The target is a glutaredoxin domain-containing protein from Verrucomicrobiota.

Target sequence: MPQPLPVLYTKPGCPWCTQALEYFAAQGVKLDVRDVIADMHQMRQLVAITGQSKCPSFRYGDFIVADFGVDEFINKARKHPAVCAELGLKV

Starting minibinder sequence: GDGDDDGELEFSPAEREQLLKDIFESMLSDFKPKPGDKAAAADSPAARALRRRQLRRAARYYYRVLLRRVRKYPSAERRYLERLLRRMFGAVL

Backbone model:
């Protein structure tokens, strides 16, 4: 059974989002990239999941990282080795 | 226009207002250092100036997109939300 892709909530012109996309591309992680400006349902979903409206935000199952820089993401992902193994993340 | 308009019609007036505020706040946060990011501690005046220019560029784009979206709302709600957009984005632009 295929695993659902992790979701990255993004906005156009967001430099932190660009850095996150570059990081995940370098790691070989495929994403479901969602634009919260183009689709307000995605913004509502982001707020429901994270309690915030900020990007980039990442979700994979119960693993959620809101309003992150890449260094912060890496630090949090290290605490979840099963997630890293599933995604092929080397942290 | 298309499927996006259907989604917008599902929102209550209060939700529409809050989502616009959420988008604006989200835009502002794009150009601030993230919590726990060590790169933020090394900010230079040039880096801050660049981020401010990027913020204004984003604000012009987001304002245009959101205004176009708000124009599709009922007239009473539309006028209030247009004023809200001008107030929020006017502080940045």
């Amino acid at each position: 059974m295929p695993q659902p892709l992790p979701v990255l909530y993004t906005k156009p012109g967001c430099p932190w989002c660009t850095q996150a996309l570059e990081y995940f591309a370098a790691q070989g992680v495929k994403l479901d990239v969602r634009d919260v400006i183009a689709d307000m349902h995605q913004m509502r979903q982001l707020v429901a999941i994270t309690g915030q409206s900020k990007c980039p935000s990442f979700r994979y199952g119960d693993f959620i990282v809101a309003d992150f820089g890449v260094d912060e993401f890496i630090n949090k992902a290290r605490k979840h080795p099963a997630v890293c193994a599933e995604l092929g993340l080397k942290v | 226009g298309d499927g996006d308009d259907d989604g917008e019609l599902e929102f209550s007036p209060a939700e529409r207002e809050q989502l616009l505020k959420d988008i604006f706040e989200s835009m502002l946060s794009d150009f601030k250092p993230k919590p726990g990011d060590k790169a933020a501690a090394a900010d230079s005046p040039a880096a801050r100036a660049l981020r401010r220019r990027q913020l204004r560029r984003a604000a012009r784009y987001y304002y245009r997109v959101l205004l176009r979206r708000v124009r599709k709302y009922p007239s009473a709600e539309r006028r209030y939300l247009e004023r809200l957009l001008r107030r929020m984005f006017g502080a940045v632009l």

All structures and effects on binding described here are inferred by computation, and none has been measured.

The first mutant changes F to L at position 11 of the binder, and it ranks lower than the starting design. F11 lies in a loop, where its ring rests against the target's M40, H41 and R44. The smaller leucine reaches only R44. Elsewhere, the binder's E15 loses its salt bridge to target R44, and its R69 loses a hydrogen bond to the backbone of target I37. New contacts from binder Y61 to target D35 and from binder V65 to target A38 evidently do not compensate. A broad aromatic ring seems better able to span this stretch of target helix, and F11 stays.

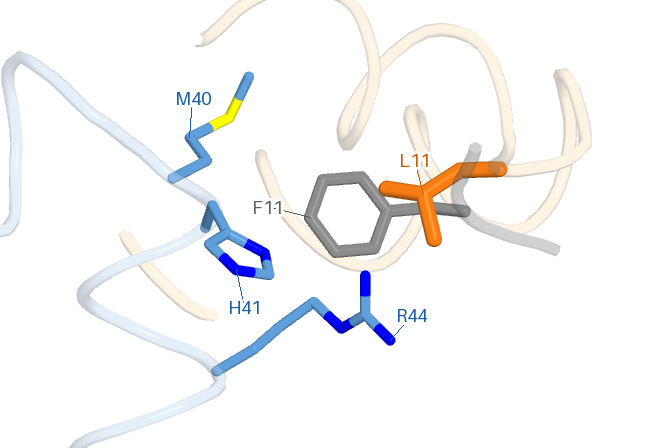
F to L at binder position 11, with the old side chain in gray, the new one in orange and the target's M40, H41 and R44 in blue. The close-ups each come from a single predicted structure, whose polar contacts are dashed; the text goes by what most predictions agree on, which may be fewer bonds.

A change from L to F at position 19, in the binder's second helix, gives a mutant that is expected to be a stronger binder than the starting design. L19 touches the target's M40, M43 and R44. The phenylalanine keeps the methionines and gives up R44, while binder R69 moves out of contact with target M40. The gain therefore does not come from touching more residues. It may reflect a better fit, since flexible, sulfur-containing methionine side chains settle well against an aromatic ring. This mutant becomes the best design so far.

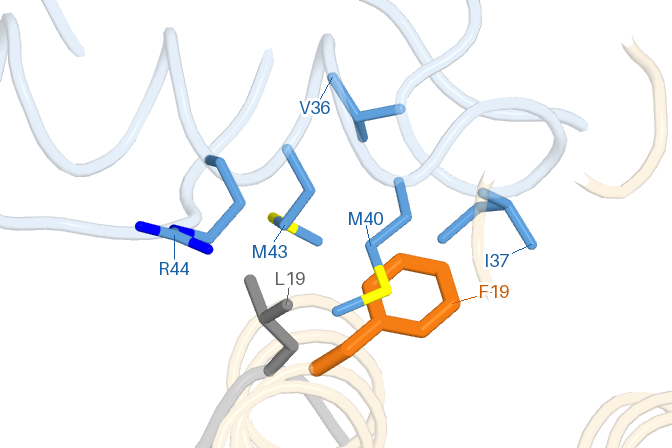
L to F at binder position 19, shown with target V36, I37, M40, M43 and R44.

The next mutant combines D to Y at position 22, R to T at position 51 and V to A at position 70, and it scores above the best design so far. On the second helix, D22 lies against target M43 and S53 and hydrogen bonds to S53 through its backbone. Tyrosine preserves all of this and also reaches target V47. Positions 51 and 70, in the third helix, have no lasting contact with the target before or after. Binder K34 gains packing against target D67, while binder R69 loses a hydrogen bond to the backbone of target A38.

Replacing a carboxylate with a ring beside methionine and valine is a plausible source of the gain, although the mutations arrive together and Y22 is not tested alone. All three are carried forward.

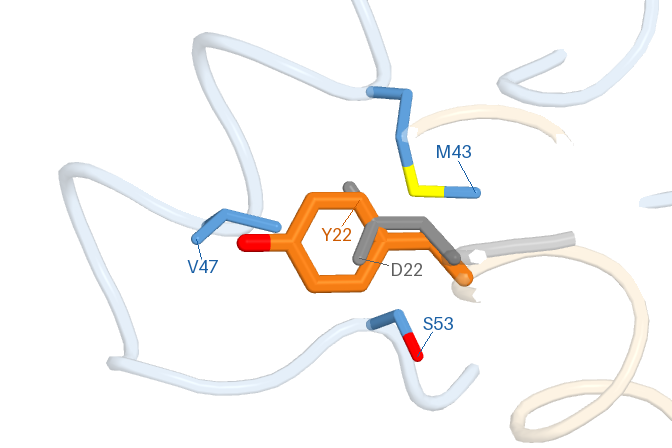
D to Y at binder position 22, shown with target M43, V47 and S53.

With V to R at position 65, the design again ranks higher than the best so far. The short valine on the third helix makes no persistent contact with the target, whereas arginine extends to lie against target I37. Although its tip is charged, arginine has a long hydrocarbon stem that can cover a nonpolar neighbor, and this reach probably helps. The binder's D5 also comes near the like-charged target D39, but the mutant comes out ahead regardless, and R65 is kept.

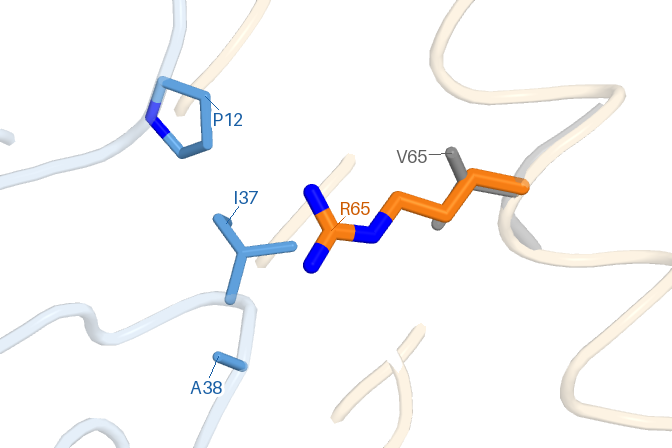
V to R at binder position 65, shown with target P12, I37 and A38.

Shortening E to D at position 8, in the first helix, yields a stronger predicted binder than the best design so far. Both side chains are acidic, and both sit against the target's M40. The mutation removes a single methylene group, and the contacts offer no explanation for the improvement. D8 joins the best design so far.

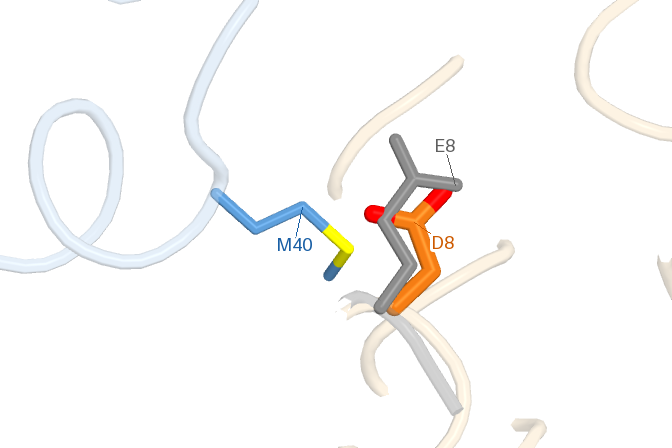
E to D at binder position 8, shown with target M40.

The mutant with F to Y at position 19 scores below the best design so far. In that design, F19 now touches target I37 as well as M40 and M43. Tyrosine keeps the methionines, leaves I37, and both contacts and hydrogen bonds to target R44. Binder E10 gains packing against target H41, and the bond from binder R69 to the backbone of target A38, present again in the best design so far, is lost. An added hydrogen bond is thus no guarantee of improvement. The hydroxyl may cost more to bury in these largely nonpolar surroundings than its bond repays, and F19 remains.

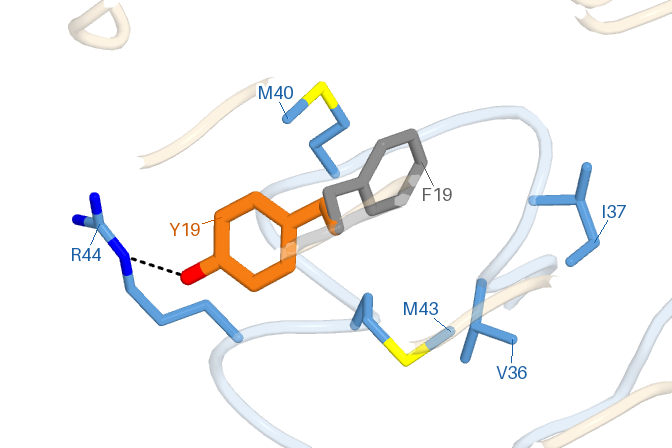
F to Y at binder position 19, shown with target V36, I37, M40, M43 and R44.

Changing D to G at position 5 leaves the ranking about where it was. D5, in the loop near the binder's N terminus, forms a backbone-to-backbone hydrogen bond with target A38 but places its negative charge near target D39. Glycine removes the repulsion and also the bond, only grazing A38. The effects may cancel, or both may be minor. The mutation is not adopted.

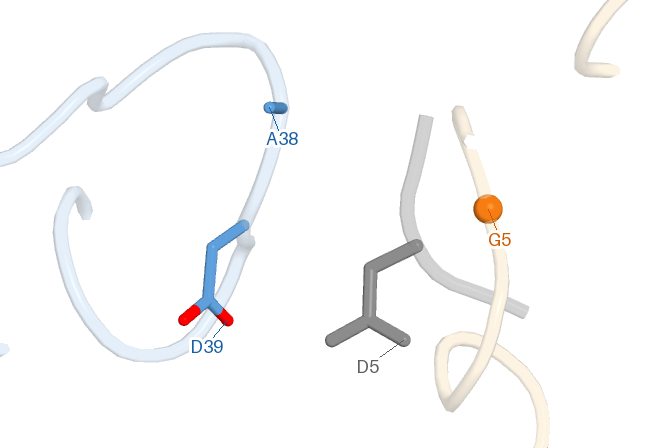
D to G at binder position 5, shown with target A38 and D39.

Together, D to E at position 8, R to L at position 16 and D to N at position 37 produce a mutant that ranks far lower than the best design so far. E8 fails to hold the contact that D8 makes with target M40, while L16 touches M40 just as R16 does. In a binder loop, D37 hydrogen bonds through its backbone to target E72, but N37 lies against target W16 instead. Binder Y62 gains a contact with target K11, while binder R65 and R69 lose their respective contacts with the side chain and backbone of target I37.

Restoring E8 undoes an earlier improvement and so probably contributes, but the large drop cannot be assigned to any one mutation. None is retained.

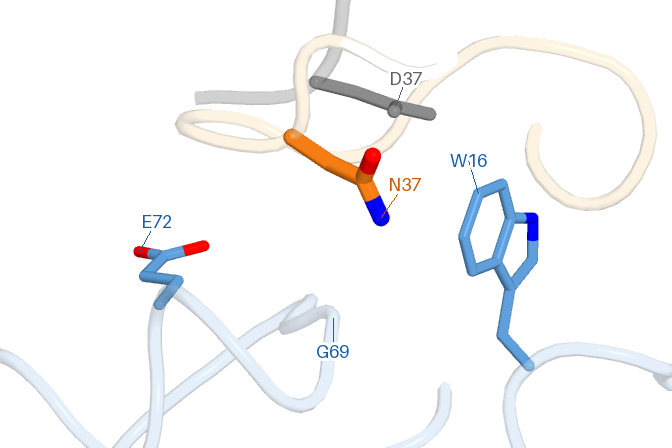
D to N at binder position 37, shown with target W16, G69 and E72.

Replacing D with W at position 30 gives what is expected to be a much weaker binder than the best design so far. From the second helix, D30 forms a salt bridge with target K11, nestles against C14 and W16, and makes a backbone hydrogen bond to W16. Tryptophan keeps that backbone bond and spreads over target K11, G13, C14 and P15, but it cannot pair with the lysine's charge. Nearby, binder S26 loses its backbone hydrogen bond to target K11, along with its packing against target S53 and its bond to that residue's backbone. The bulky ring appears to disrupt a closely fitted polar network, so D30 stays.

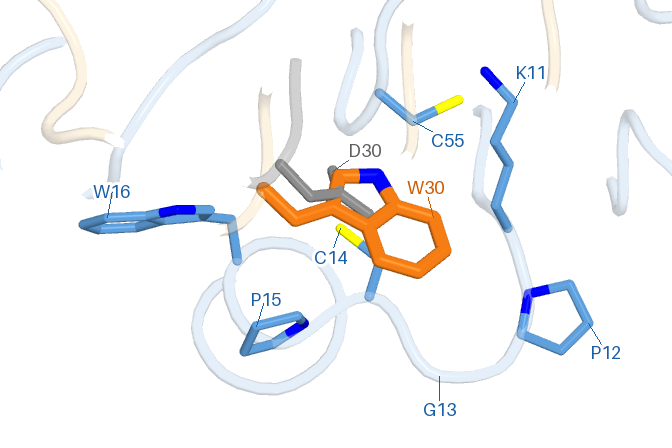
D to W at binder position 30, shown with target K11, P12, G13, C14, P15, W16 and C55.

A mutant with A to V at position 70 scores about level with the best design so far. Neither residue has a lasting contact with the target. Because this reverses one part of the earlier triple mutant, it suggests that A70 contributed little there, leaving Y22 and T51 as the candidates. The design keeps A70.

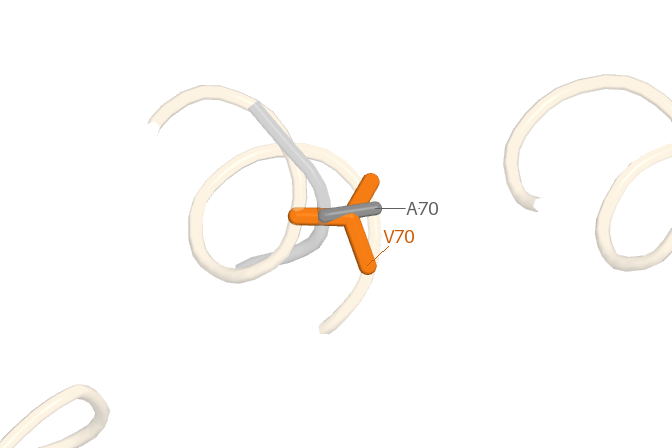
A to V at binder position 70, with no target residue near enough to be drawn.

For S to A at position 29, predicted binding is essentially unchanged from the best design so far. Serine and alanine both sit against target K54 from the second helix. The contact apparently does not depend on the hydroxyl, and S29 is left in place.

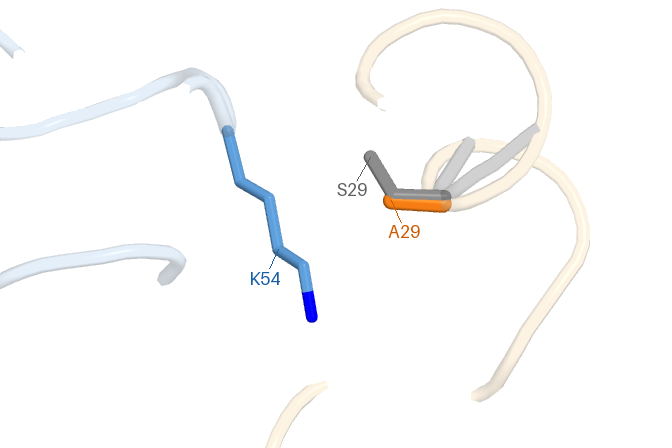
S to A at binder position 29, shown with target K54.

The mutation of E to Q at position 25 also ranks alongside the best design so far. Either residue only brushes target S53. With no salt bridge to lose at this edge of the interface, removing the charge seems to matter little, and E25 stays.

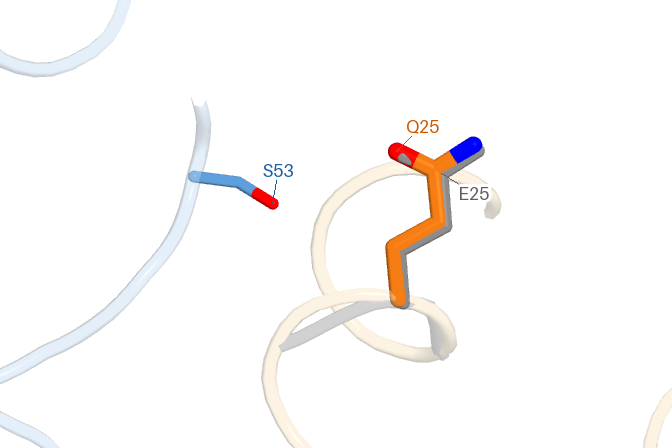
E to Q at binder position 25, shown with target S53.

Exchanging F for M at position 19 gives a mutant that scores about the same as the best design so far. Methionine keeps target M40 and M43 and trades I37 for R44, while binder R69 loses its bond to the backbone of target A38. The tyrosine mutant shares these shifts, so they alone cannot explain its lower rank. An aromatic ring is apparently not essential here, and a long, pliable nonpolar chain may fill the space equally well. F19 is retained.

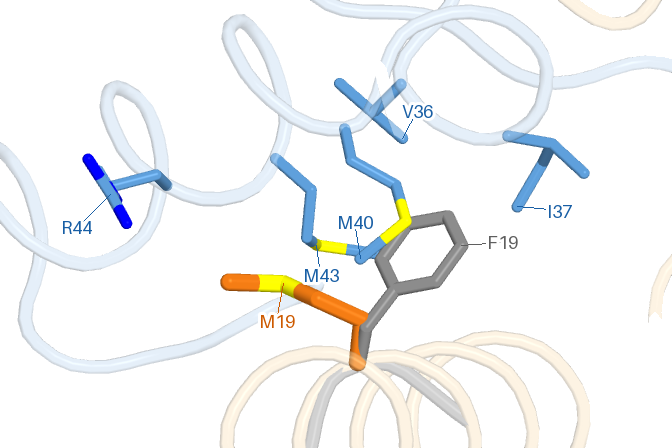
F to M at binder position 19, shown with target V36, I37, M40, M43 and R44.

With D to V at position 4, the rank hardly moves relative to the best design so far. D4, in the N-terminal loop, has only glancing contact with target I37 and A38, and valine has no steady partner. Binder R65 also loses its contact with target I37 at no apparent cost, which cautions against treating that contact as the whole explanation for the earlier gain from arginine. The mutation is not carried forward.

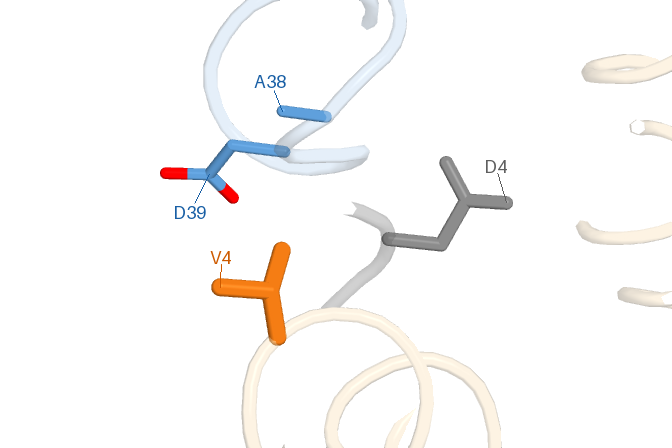
D to V at binder position 4, with the old binder overlaid on the new pose and target A38 and D39 shown.

Another mutant carries I to T at position 23, S to A at position 29 and D to Y at position 37, and it ranks about even with the best design so far. T23 keeps the contact that I23 makes with target I37, and A29 still rests against target K54. Y37 gives up the backbone hydrogen bond to target E72 and merely skims target D71. A29 is already neutral alone, so the other mutations are probably either mild or offsetting. The bond to E72 appears dispensable in this combination. None of the mutations is kept.

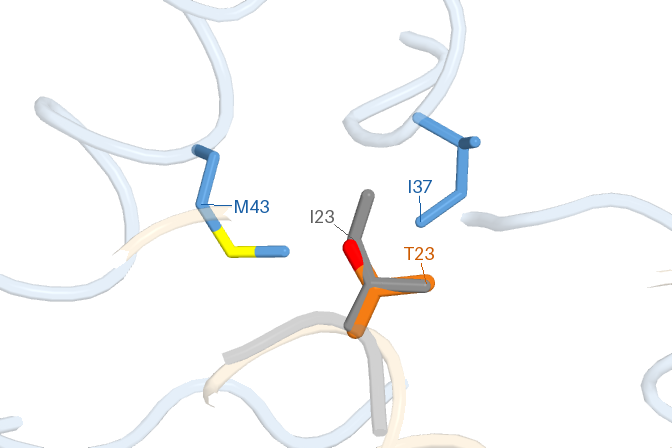
I to T at binder position 23, shown with target I37 and M43.

Returning F to L at position 19 is expected to make a weaker binder than the best design so far. Leucine touches target M40, M43 and R44 but not I37. Losses also appear elsewhere: binder D8 leaves target M40, binder S26 stops packing against target K11, and binder D30 loses its backbone bond to target W16. Methionine at position 19 touches the same residues as leucine without a penalty, so shape is the likelier explanation, with the shorter, branched leucine perhaps seating the helix less well. F19 stays.

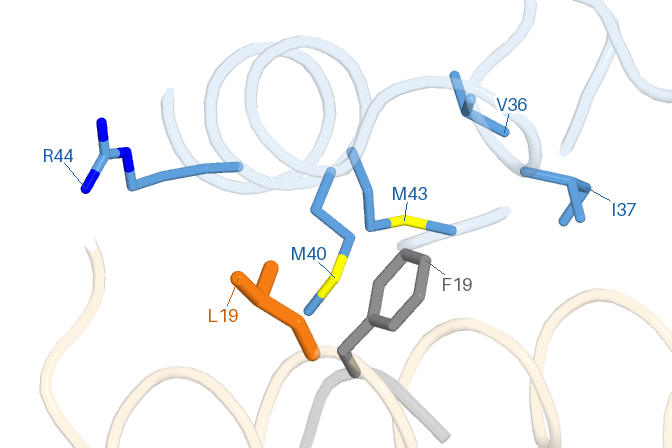
F to L at binder position 19, shown with target V36, I37, M40, M43 and R44.

The best design overall is the one reached with E to D at position 8, which also carries F19, Y22, T51, R65 and A70. It ranks far higher than the starting design, and its interface is predicted with confidence.

Final sequence: GDGDDDGDLEFSPAEREQFLKYIFESMLSDFKPKPGDKAAAADSPAARALTRRQLRRAARYYYRRLLRRARKYPSAERRYLERLLRRMFGAVL

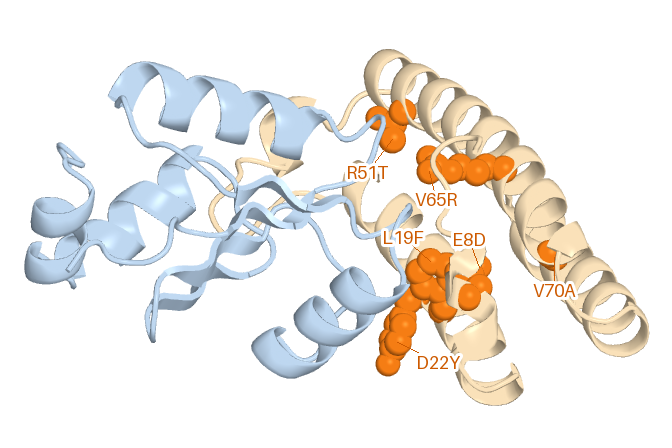
The whole final complex, with the target in pale blue, the binder in pale orange and the side chains that differ from the start as orange spheres.

Against this target, the predictions favor well-fitted nonpolar cover for the surface around its I37, M40, M43 and V47. That means phenylalanine at binder position 11 and phenylalanine or methionine at 19. Tyrosine at 22 probably helps, although it is tested only with other mutations. At the margins of this surface, arginine is preferred to valine at binder position 65, and aspartate to glutamate at 8.

Around the target's K11, C14, W16 and S53, the predictions favor keeping the compact polar arrangement of binder D30 and S26, with an acid to meet the lysine. Binder K34 pairs with target D67, binder E15 pairs with target R44, and binder Y62 and R69 bond to the target backbone, though these positions are not varied. Binder positions 4, 5, 25, 29 and 70 tolerate the substitutions tried. The mutations to avoid, as modelled, are leucine at 11, leucine or tyrosine at 19, the combination of E8, L16 and N37, and a bulky tryptophan in place of the salt-bridging aspartate at 30.